The target is a bacterial KTSC domain-containing protein.

Target sequence: MYMNRIPVSSSNLASVGYDPGTQSLEVEFLHGGIYRYSGVPSSIYDGLMAADSHGTYFDRYVKKAGYSYQKIR

Starting antibody Fv, numbered sequentially along each chain: VH: QVQLVQSGAEVKKPGASVKVSCKASGYTSTSRVIHWVRQAPGQGLEWMGYIVMFMDETNYHQNFKDRVTMTRDTSISTAYMELSRLRSDDTAVYYCARLGLTPDGGLVFDPWGQGTTVTVSS VL: DIVMSQSPSSLSASVGDRVTITCKSSQSVLLEKFGLNQLAWYQQKPGKSPKLLIYWADKLDSGVPDRFSGSGSGTDFTLTISSLQPEDFATYYCQQLFKPYTFGQGTKLEIK

Co-folded model of the target and the binder:
Amino acid sequence: MYMNRIPVSSSNLASVGYDPGTQSLEVEFLHGGIYRYSGVPSSIYDGLMAADSHGTYFDRYVKKAGYSYQKIR
Amino acid sequence: QVQLVQSGAEVKKPGASVKVSCKASGYTSTSRVIHWVRQAPGQGLEWMGYIVMFMDETNYHQNFKDRVTMTRDTSISTAYMELSRLRSDDTAVYYCARLGLTPDGGLVFDPWGQGTTVTVSS
Amino acid sequence: DIVMSQSPSSLSASVGDRVTITCKSSQSVLLEKFGLNQLAWYQQKPGKSPKLLIYWADKLDSGVPDRFSGSGSGTDFTLTISSLQPEDFATYYCQQLFKPYTFGQGTKLEIK
């Protein structure tokens, strides 16, 4: 499924997208690679977008939370 | 310390539009997401929607989607909320609030602006 | 929308009383992977904007007196003031931040 990602100001992330209907979070890294995380509540996405450090929030609340994911590019 | 300062009170006639501003101040406050919440006299808080300050992204509650427009001017750290086709039941105090995180990562609305009273009367 | 229902809508109490306000959500607001509830409580005095008291259902914001406490999980939540002070007479709101974003209708706490 095609998802719109929004560019973010981060030292590690290039863009972030979220689909509340499928609870899917897509993250594009500056070093390349796009990952899709499944079962991510919208509150996690909202917190990621609100965070002073997108990378720190992503590491703590997405990466280390153990959501299923796949590399999609 | 982040502060949100809103524009002054407005009196409007039915059918008009109102545009309320919300300016963020404080060096560490790149307010990333601004929410708008209104409160009719004697009533509770009603969430209207948000705007992401760095992106052209908005999300409006369905009750307002046809009449609300949220915009921003990042050069002056200011968010705007415009409500069109005003009715008397749009009389309320309109608040902006930052979607923020506590030091341990809790999601909150903090701070809030001081509120802008909009009165719609014929 | 997740509907937030507060009870009671209003109450009268005296300085020194213990006060309990409840908030129920129509859907769970628990972040299951973290065991954390996306539930906040705010205090609002007449003519003023809301002020944050509690986040994650039970964590006091910095500077909030410890007579305030929050509890609950999933759908049922409680705000308690253990010994009411004159400055606590206000309206209290719960808010879910699990998905955009709704408030309870408010509980007005008045001096008896």

All structures and binding outcomes here are predictions, with no experimental measurements behind them.

In silico, VH D104W + VH L107Y should greatly lower affinity relative to the starting design, which remains our reference. In CDR-H3, the VH Asp104 backbone hydrogen-bonds to target Tyr61, and VH Leu107 rests against target Ser43 and Asp46. The variant cannot be placed reliably on the target. Crowding is plausible, but neither mutation can be blamed alone.

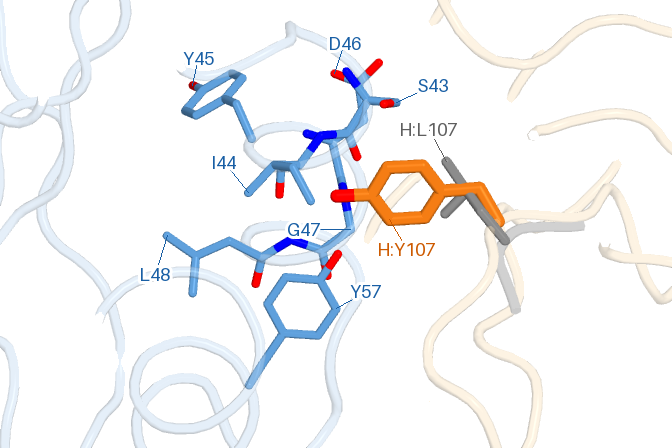
VH L107Y overlaid on the reference pose, with the old side chain gray, the new one orange, and target Ser43 to Leu48 and Tyr57 blue. Here and below, any dashes link polar atoms that lie close in one sampled model; some don't hold up in repeat predictions, and the text doesn't count them.

The binder bearing VH V33W is predicted to stick to the target worse than the reference. This CDR-H1 valine touches target Met49, while tryptophan also reaches Asp46 and Ala50. However, VH Glu57 loses its contacts and VH Leu99 leaves target Asp46, suggesting that the large ring disturbs the surrounding fit.

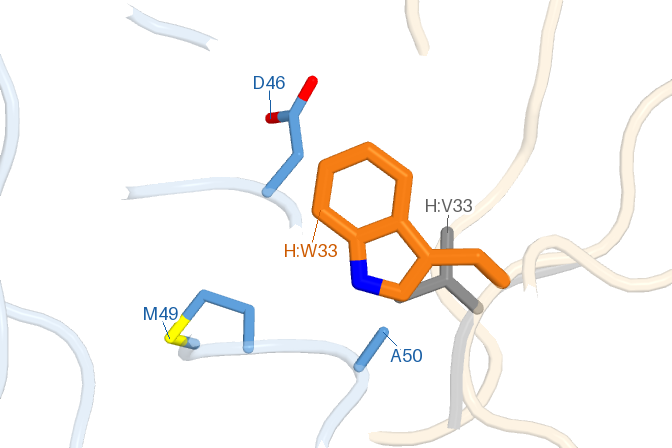
VH V33W with target Asp46, Met49 and Ala50.

VL K99D, in CDR-L3, probably tightens binding, according to the prediction. Lysine only grazes target Ser42, whereas aspartate hydrogen-bonds to it through its own backbone, despite lying near the like-charged target Asp46. VL Phe98 trades its backbone hydrogen bonds for packing against target Ser43, and VL Lys33 gains a bond to the target Gly66 backbone. This variant becomes the reference.

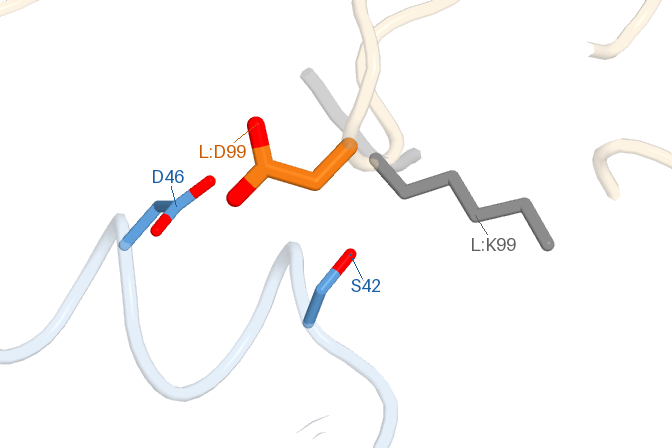
VL K99D with target Ser42 and Asp46.

In silico, VL F98M should sharply lower affinity. The CDR-L3 phenylalanine lies against target Pro41 and Ser43. Methionine keeps the proline contact and makes backbone hydrogen bonds to target Ser42 and Ser43, while VL Lys33 loses its bond to target Gly66. The new bonds apparently cannot replace the packing of a flat ring.

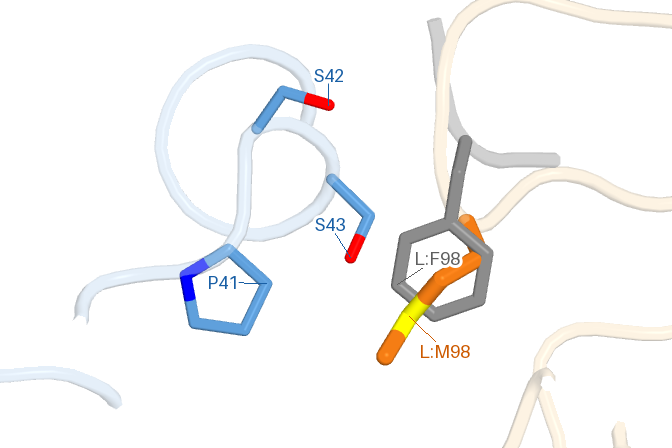
VL F98M with target Pro41, Ser42 and Ser43.

The binder bearing VL L31S is expected to stick far worse than the reference. In CDR-L1, leucine covers the nonpolar target residues Pro41 and Ile44. Serine yields no dependable binding pose, perhaps because it is too small and polar for that patch.

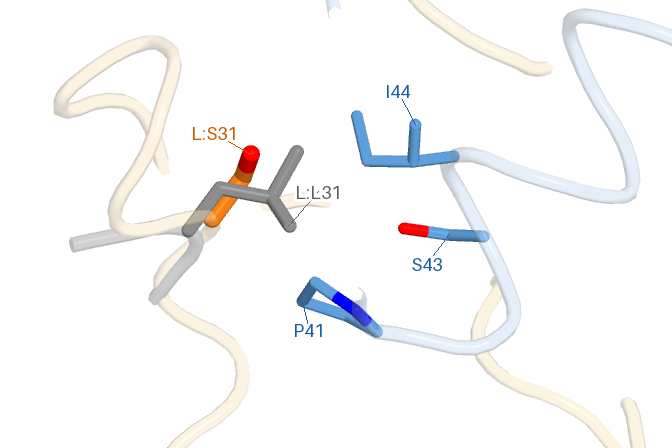
VL L31S overlaid on the reference pose, with target Pro41, Ser43 and Ile44.

VH L101P is predicted to leave the binder holding the target much less tightly. This CDR-H3 leucine contacts target Gly47, Ala51 and Tyr57, and with proline the pose becomes uncertain. Proline has less reach and restricts the backbone, so both packing and loop shape may suffer.

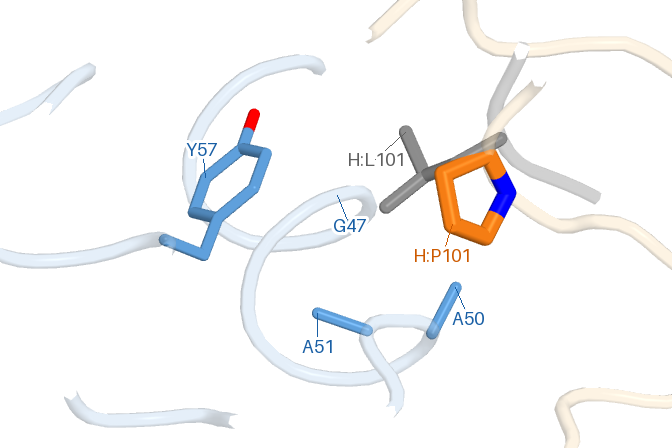
VH L101P overlaid on the reference pose, with target Gly47, Ala50, Ala51 and Tyr57.

In silico, VH E57S should raise affinity, and it joins the reference. The CDR-H2 glutamate touches target Ile6 and hydrogen-bonds to target Tyr45, whereas serine merely brushes Ile6. These contacts do not explain the gain, though serine may avoid the cost of partly burying a charge.

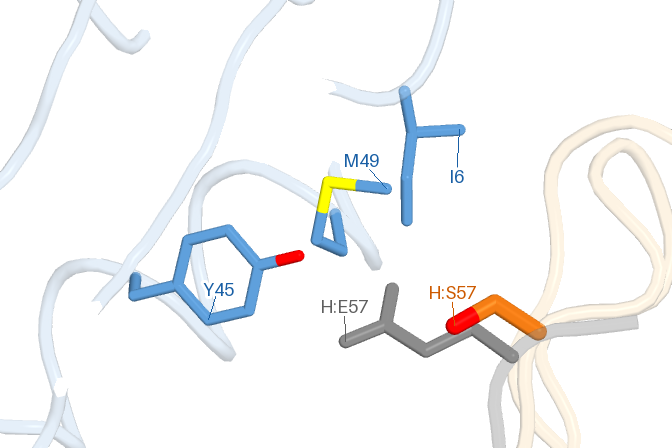
VH E57S with target Ile6, Tyr45 and Met49.

The binder bearing VH M55W + VL L97H is modelled as sticking far worse than the reference. VH Met55, in CDR-H2, lies against target loop residues Ile6 and Val8, while VL Leu97, in CDR-L3, hardly reaches target Ser43. No trustworthy pose emerges for the variant, and the mutations' effects cannot be separated.

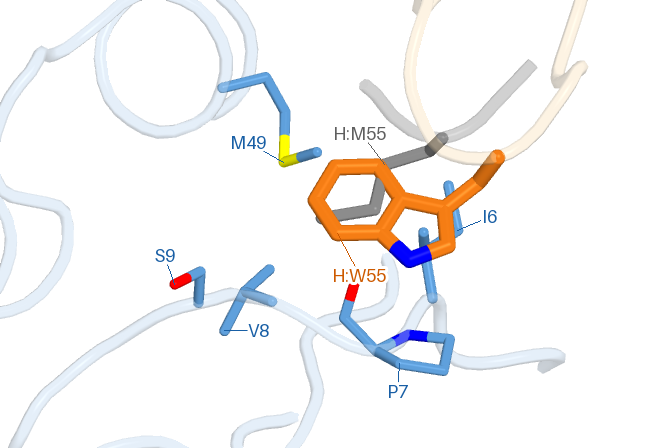
VH M55W with target Ile6 to Ser9 and Met49.

VH V33F probably leaves binding much weaker, as modelled. Phenylalanine keeps valine's contacts with target Met49 and Ala50, but VH Leu99 loses target Asp46 and Ala50, and the VH Gly105 backbone loses its hydrogen bond to target Tyr61. Both aromatics tried here disturb VH Leu99, which suggests limited room.

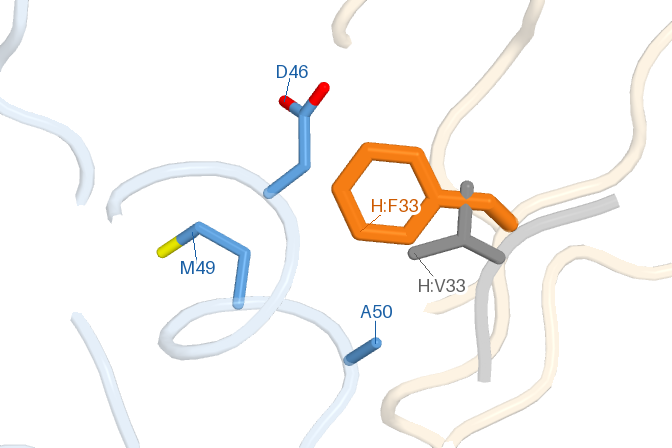
VH V33F with target Asp46, Met49 and Ala50.

In silico, VH L99I + VL F34V should greatly lower affinity. In CDR-H3, leucine packs against target Asp46 and Ala50, but isoleucine, branching closer to the backbone, only skims Ala50. In CDR-L1, phenylalanine spans target Ile44, Tyr61 and Ala65, while valine retains just Tyr61. Packing thins at both sites, so either or both could be responsible.

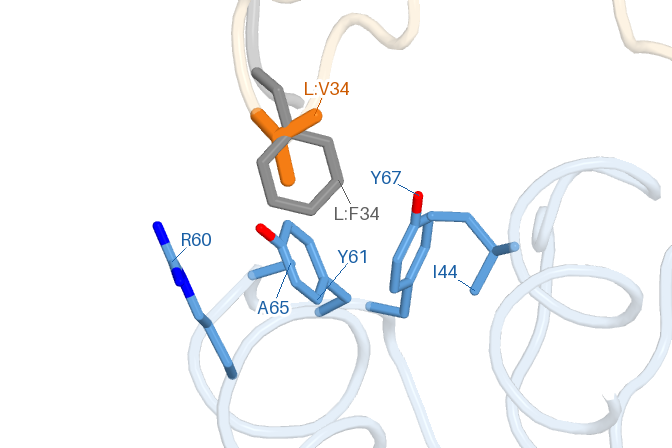
VL F34V with target Ile44, Tyr61 and Ala65.

The binder bearing VH L99M is predicted to stick far worse than the reference. Methionine still meets target Asp46 and Ala50, but VH Val33 loses target Met49 and VH Gly105 its bond to target Tyr61. Leucine's shape seems to matter beyond its hydrophobicity.

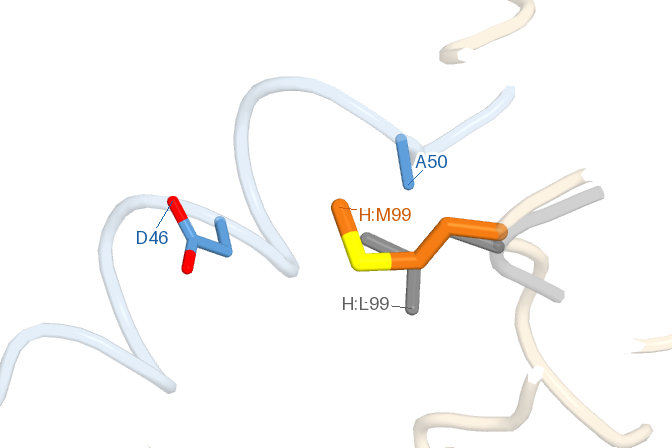
VH L99M with target Asp46 and Ala50.

VL D99S is expected to leave binding about as tight, so the reference keeps aspartate. Serine preserves the backbone bond to target Ser42 and removes the charge near target Asp46, which gains a hydrogen bond from VH Tyr50. The earlier benefit here thus seems to come from replacing lysine, with no need for a negative charge.

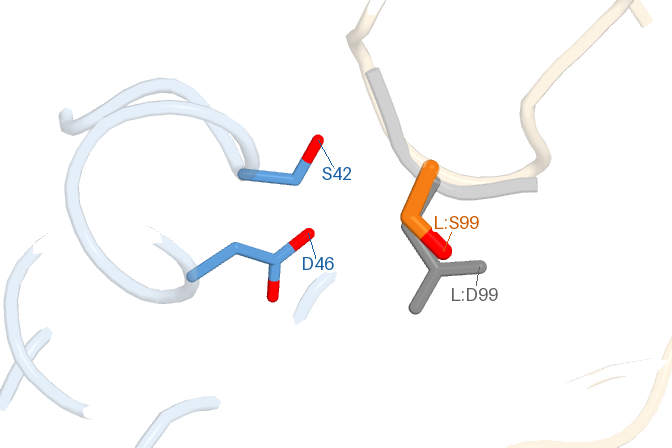
VL D99S with target Ser42 and Asp46.

In silico, VL Y101I should lower affinity. The CDR-L3 tyrosine hydrogen-bonds to target Asp46, whereas isoleucine makes no lasting contact, and VL Phe34 also loses target Ile44. A hydroxyl held out toward that carboxylate appears useful.

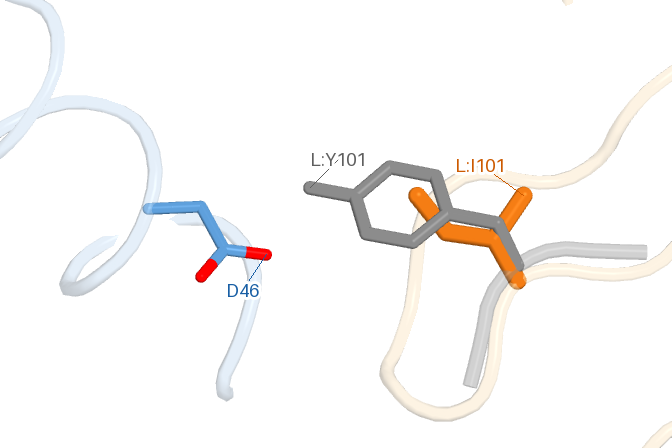
VL Y101I with target Asp46.

The binder bearing VH D104L is predicted to stick about as well as the reference, which stays unchanged. Both residues bond to target Tyr61 through their backbone, which may explain why such different side chains are tolerated, even though the neighboring VH Gly105 bond is lost.

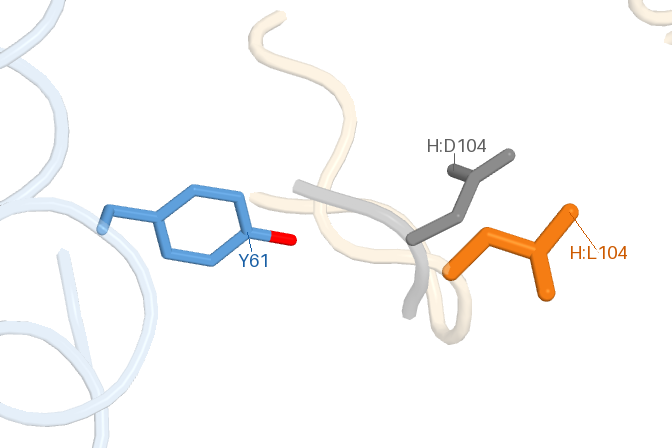
VH D104L with target Tyr61.

VL F98T probably leaves the modelled complex much less tightly bound. Threonine makes a backbone bond to target Ser42 but gives up the packing against target Pro41 and Ser43, and VL Leu31 loses target Ile44. As with methionine, the missing ring is a likely cause.

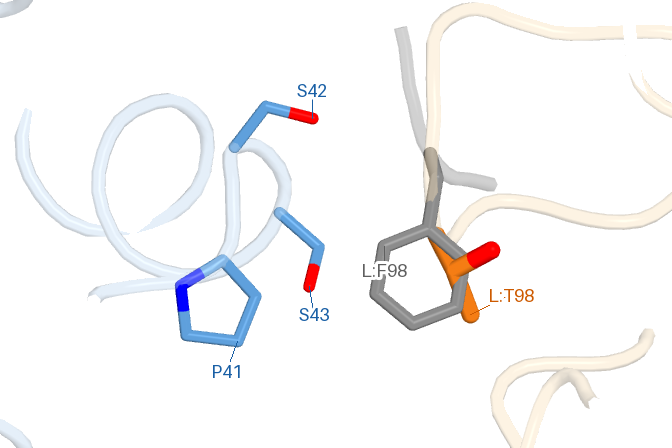
VL F98T with target Pro41, Ser42 and Ser43.

In silico, VL Q38V should not appreciably alter affinity, and it is not carried forward. The CDR-L1 glutamine hydrogen-bonds to target Ser43, and valine packs against it instead. Either kind of contact seems adequate.

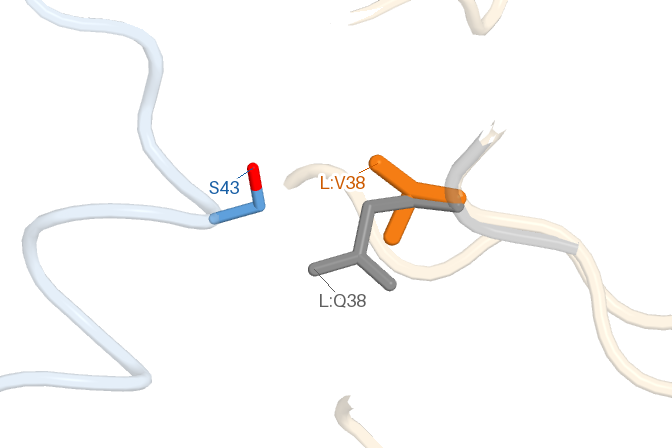
VL Q38V with target Ser43.

The binder bearing VH D104Y + VL F34Y is expected to stick worse than the reference. VH Tyr104 loses the backbone bond to target Tyr61. VL Tyr34 keeps phenylalanine's packing and adds hydrogen bonds to target Tyr67 and the Tyr61 backbone, but VL Leu31 and VL Lys33 lose target Ile44 and Gly66, respectively. The losses apparently outweigh the gains, though neither mutation is tested alone.

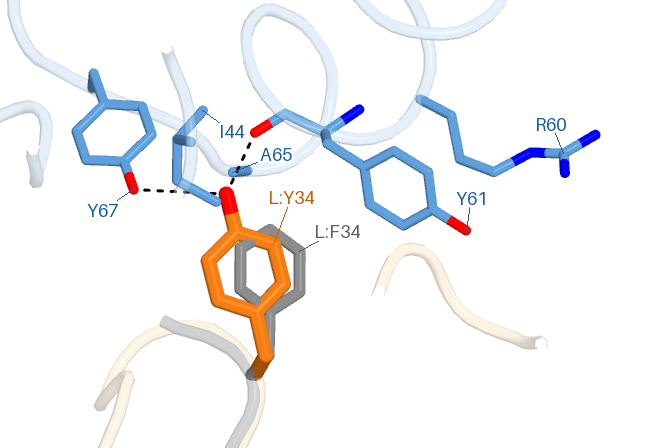
VL F34Y with target Ile44, Tyr61, Ala65 and Tyr67.

VH V52I + VH M55A, both in CDR-H2, is predicted to tighten binding, and the pair is kept. Valine scarcely reaches target Met49, while the longer isoleucine packs against it and VH Val33 gives up that contact. Alanine loses methionine's packing against target Ile6 and Val8, only brushing Ile6. A better fit around target Met49 is plausible, but the credit belongs to the pair.

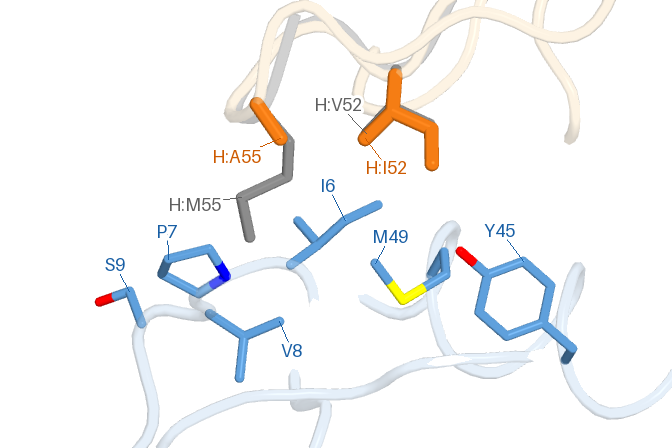
VH V52I + VH M55A with target Ile6 to Ser9, Tyr45 and Met49.

The best design overall carries VH V52I + VH M55A + VH E57S + VL K99D. It is predicted to bind far better than the start, with a confidently modelled interface.

Final sequence: VH: QVQLVQSGAEVKKPGASVKVSCKASGYTSTSRVIHWVRQAPGQGLEWMGYIIMFADSTNYHQNFKDRVTMTRDTSISTAYMELSRLRSDDTAVYYCARLGLTPDGGLVFDPWGQGTTVTVSS VL: DIVMSQSPSSLSASVGDRVTITCKSSQSVLLEKFGLNQLAWYQQKPGKSPKLLIYWADKLDSGVPDRFSGSGSGTDFTLTISSLQPEDFATYYCQQLFDPYTFGQGTKLEIK

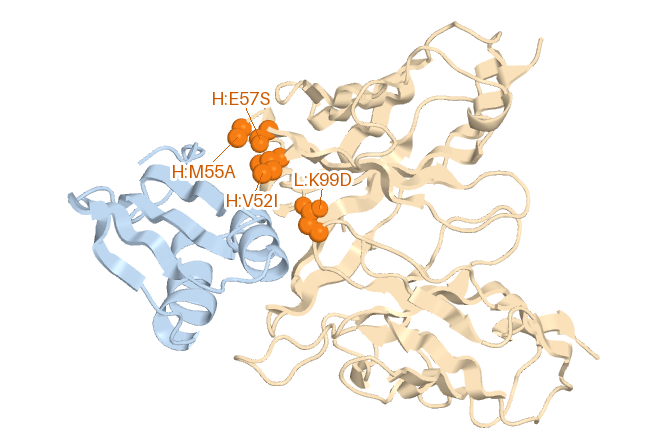
The final complex, with the target pale blue, the binder pale orange and side chains that differ from the start as orange spheres.

For this target, the predictions favor closely fitted nonpolar side chains. In VL, these are Phe98 over target Pro41 and Ser43, Leu31 over target Pro41 and Ile44, and, less certainly, Phe34 against target Ile44, Tyr61 and Ala65. In VH, they are Leu99 and Leu101 along target Asp46 to Ala51, with a compact Val33 alongside. In CDR-H2, they favor VH Ile52 against target Met49 paired with VH Ala55, and a small, neutral VH Ser57.

Among polar contacts, the predictions favor VL Tyr101 bonding to target Asp46, and aspartate or serine at VL 99 with its backbone bonding to target Ser42. VH 104 tolerates leucine, and VL 38 valine. The predictions argue against aromatics at VH 33, methionine at VH 99, proline at VH 101, serine at VL 31 and loss of the ring at VL 98, even when new hydrogen bonds appear in exchange.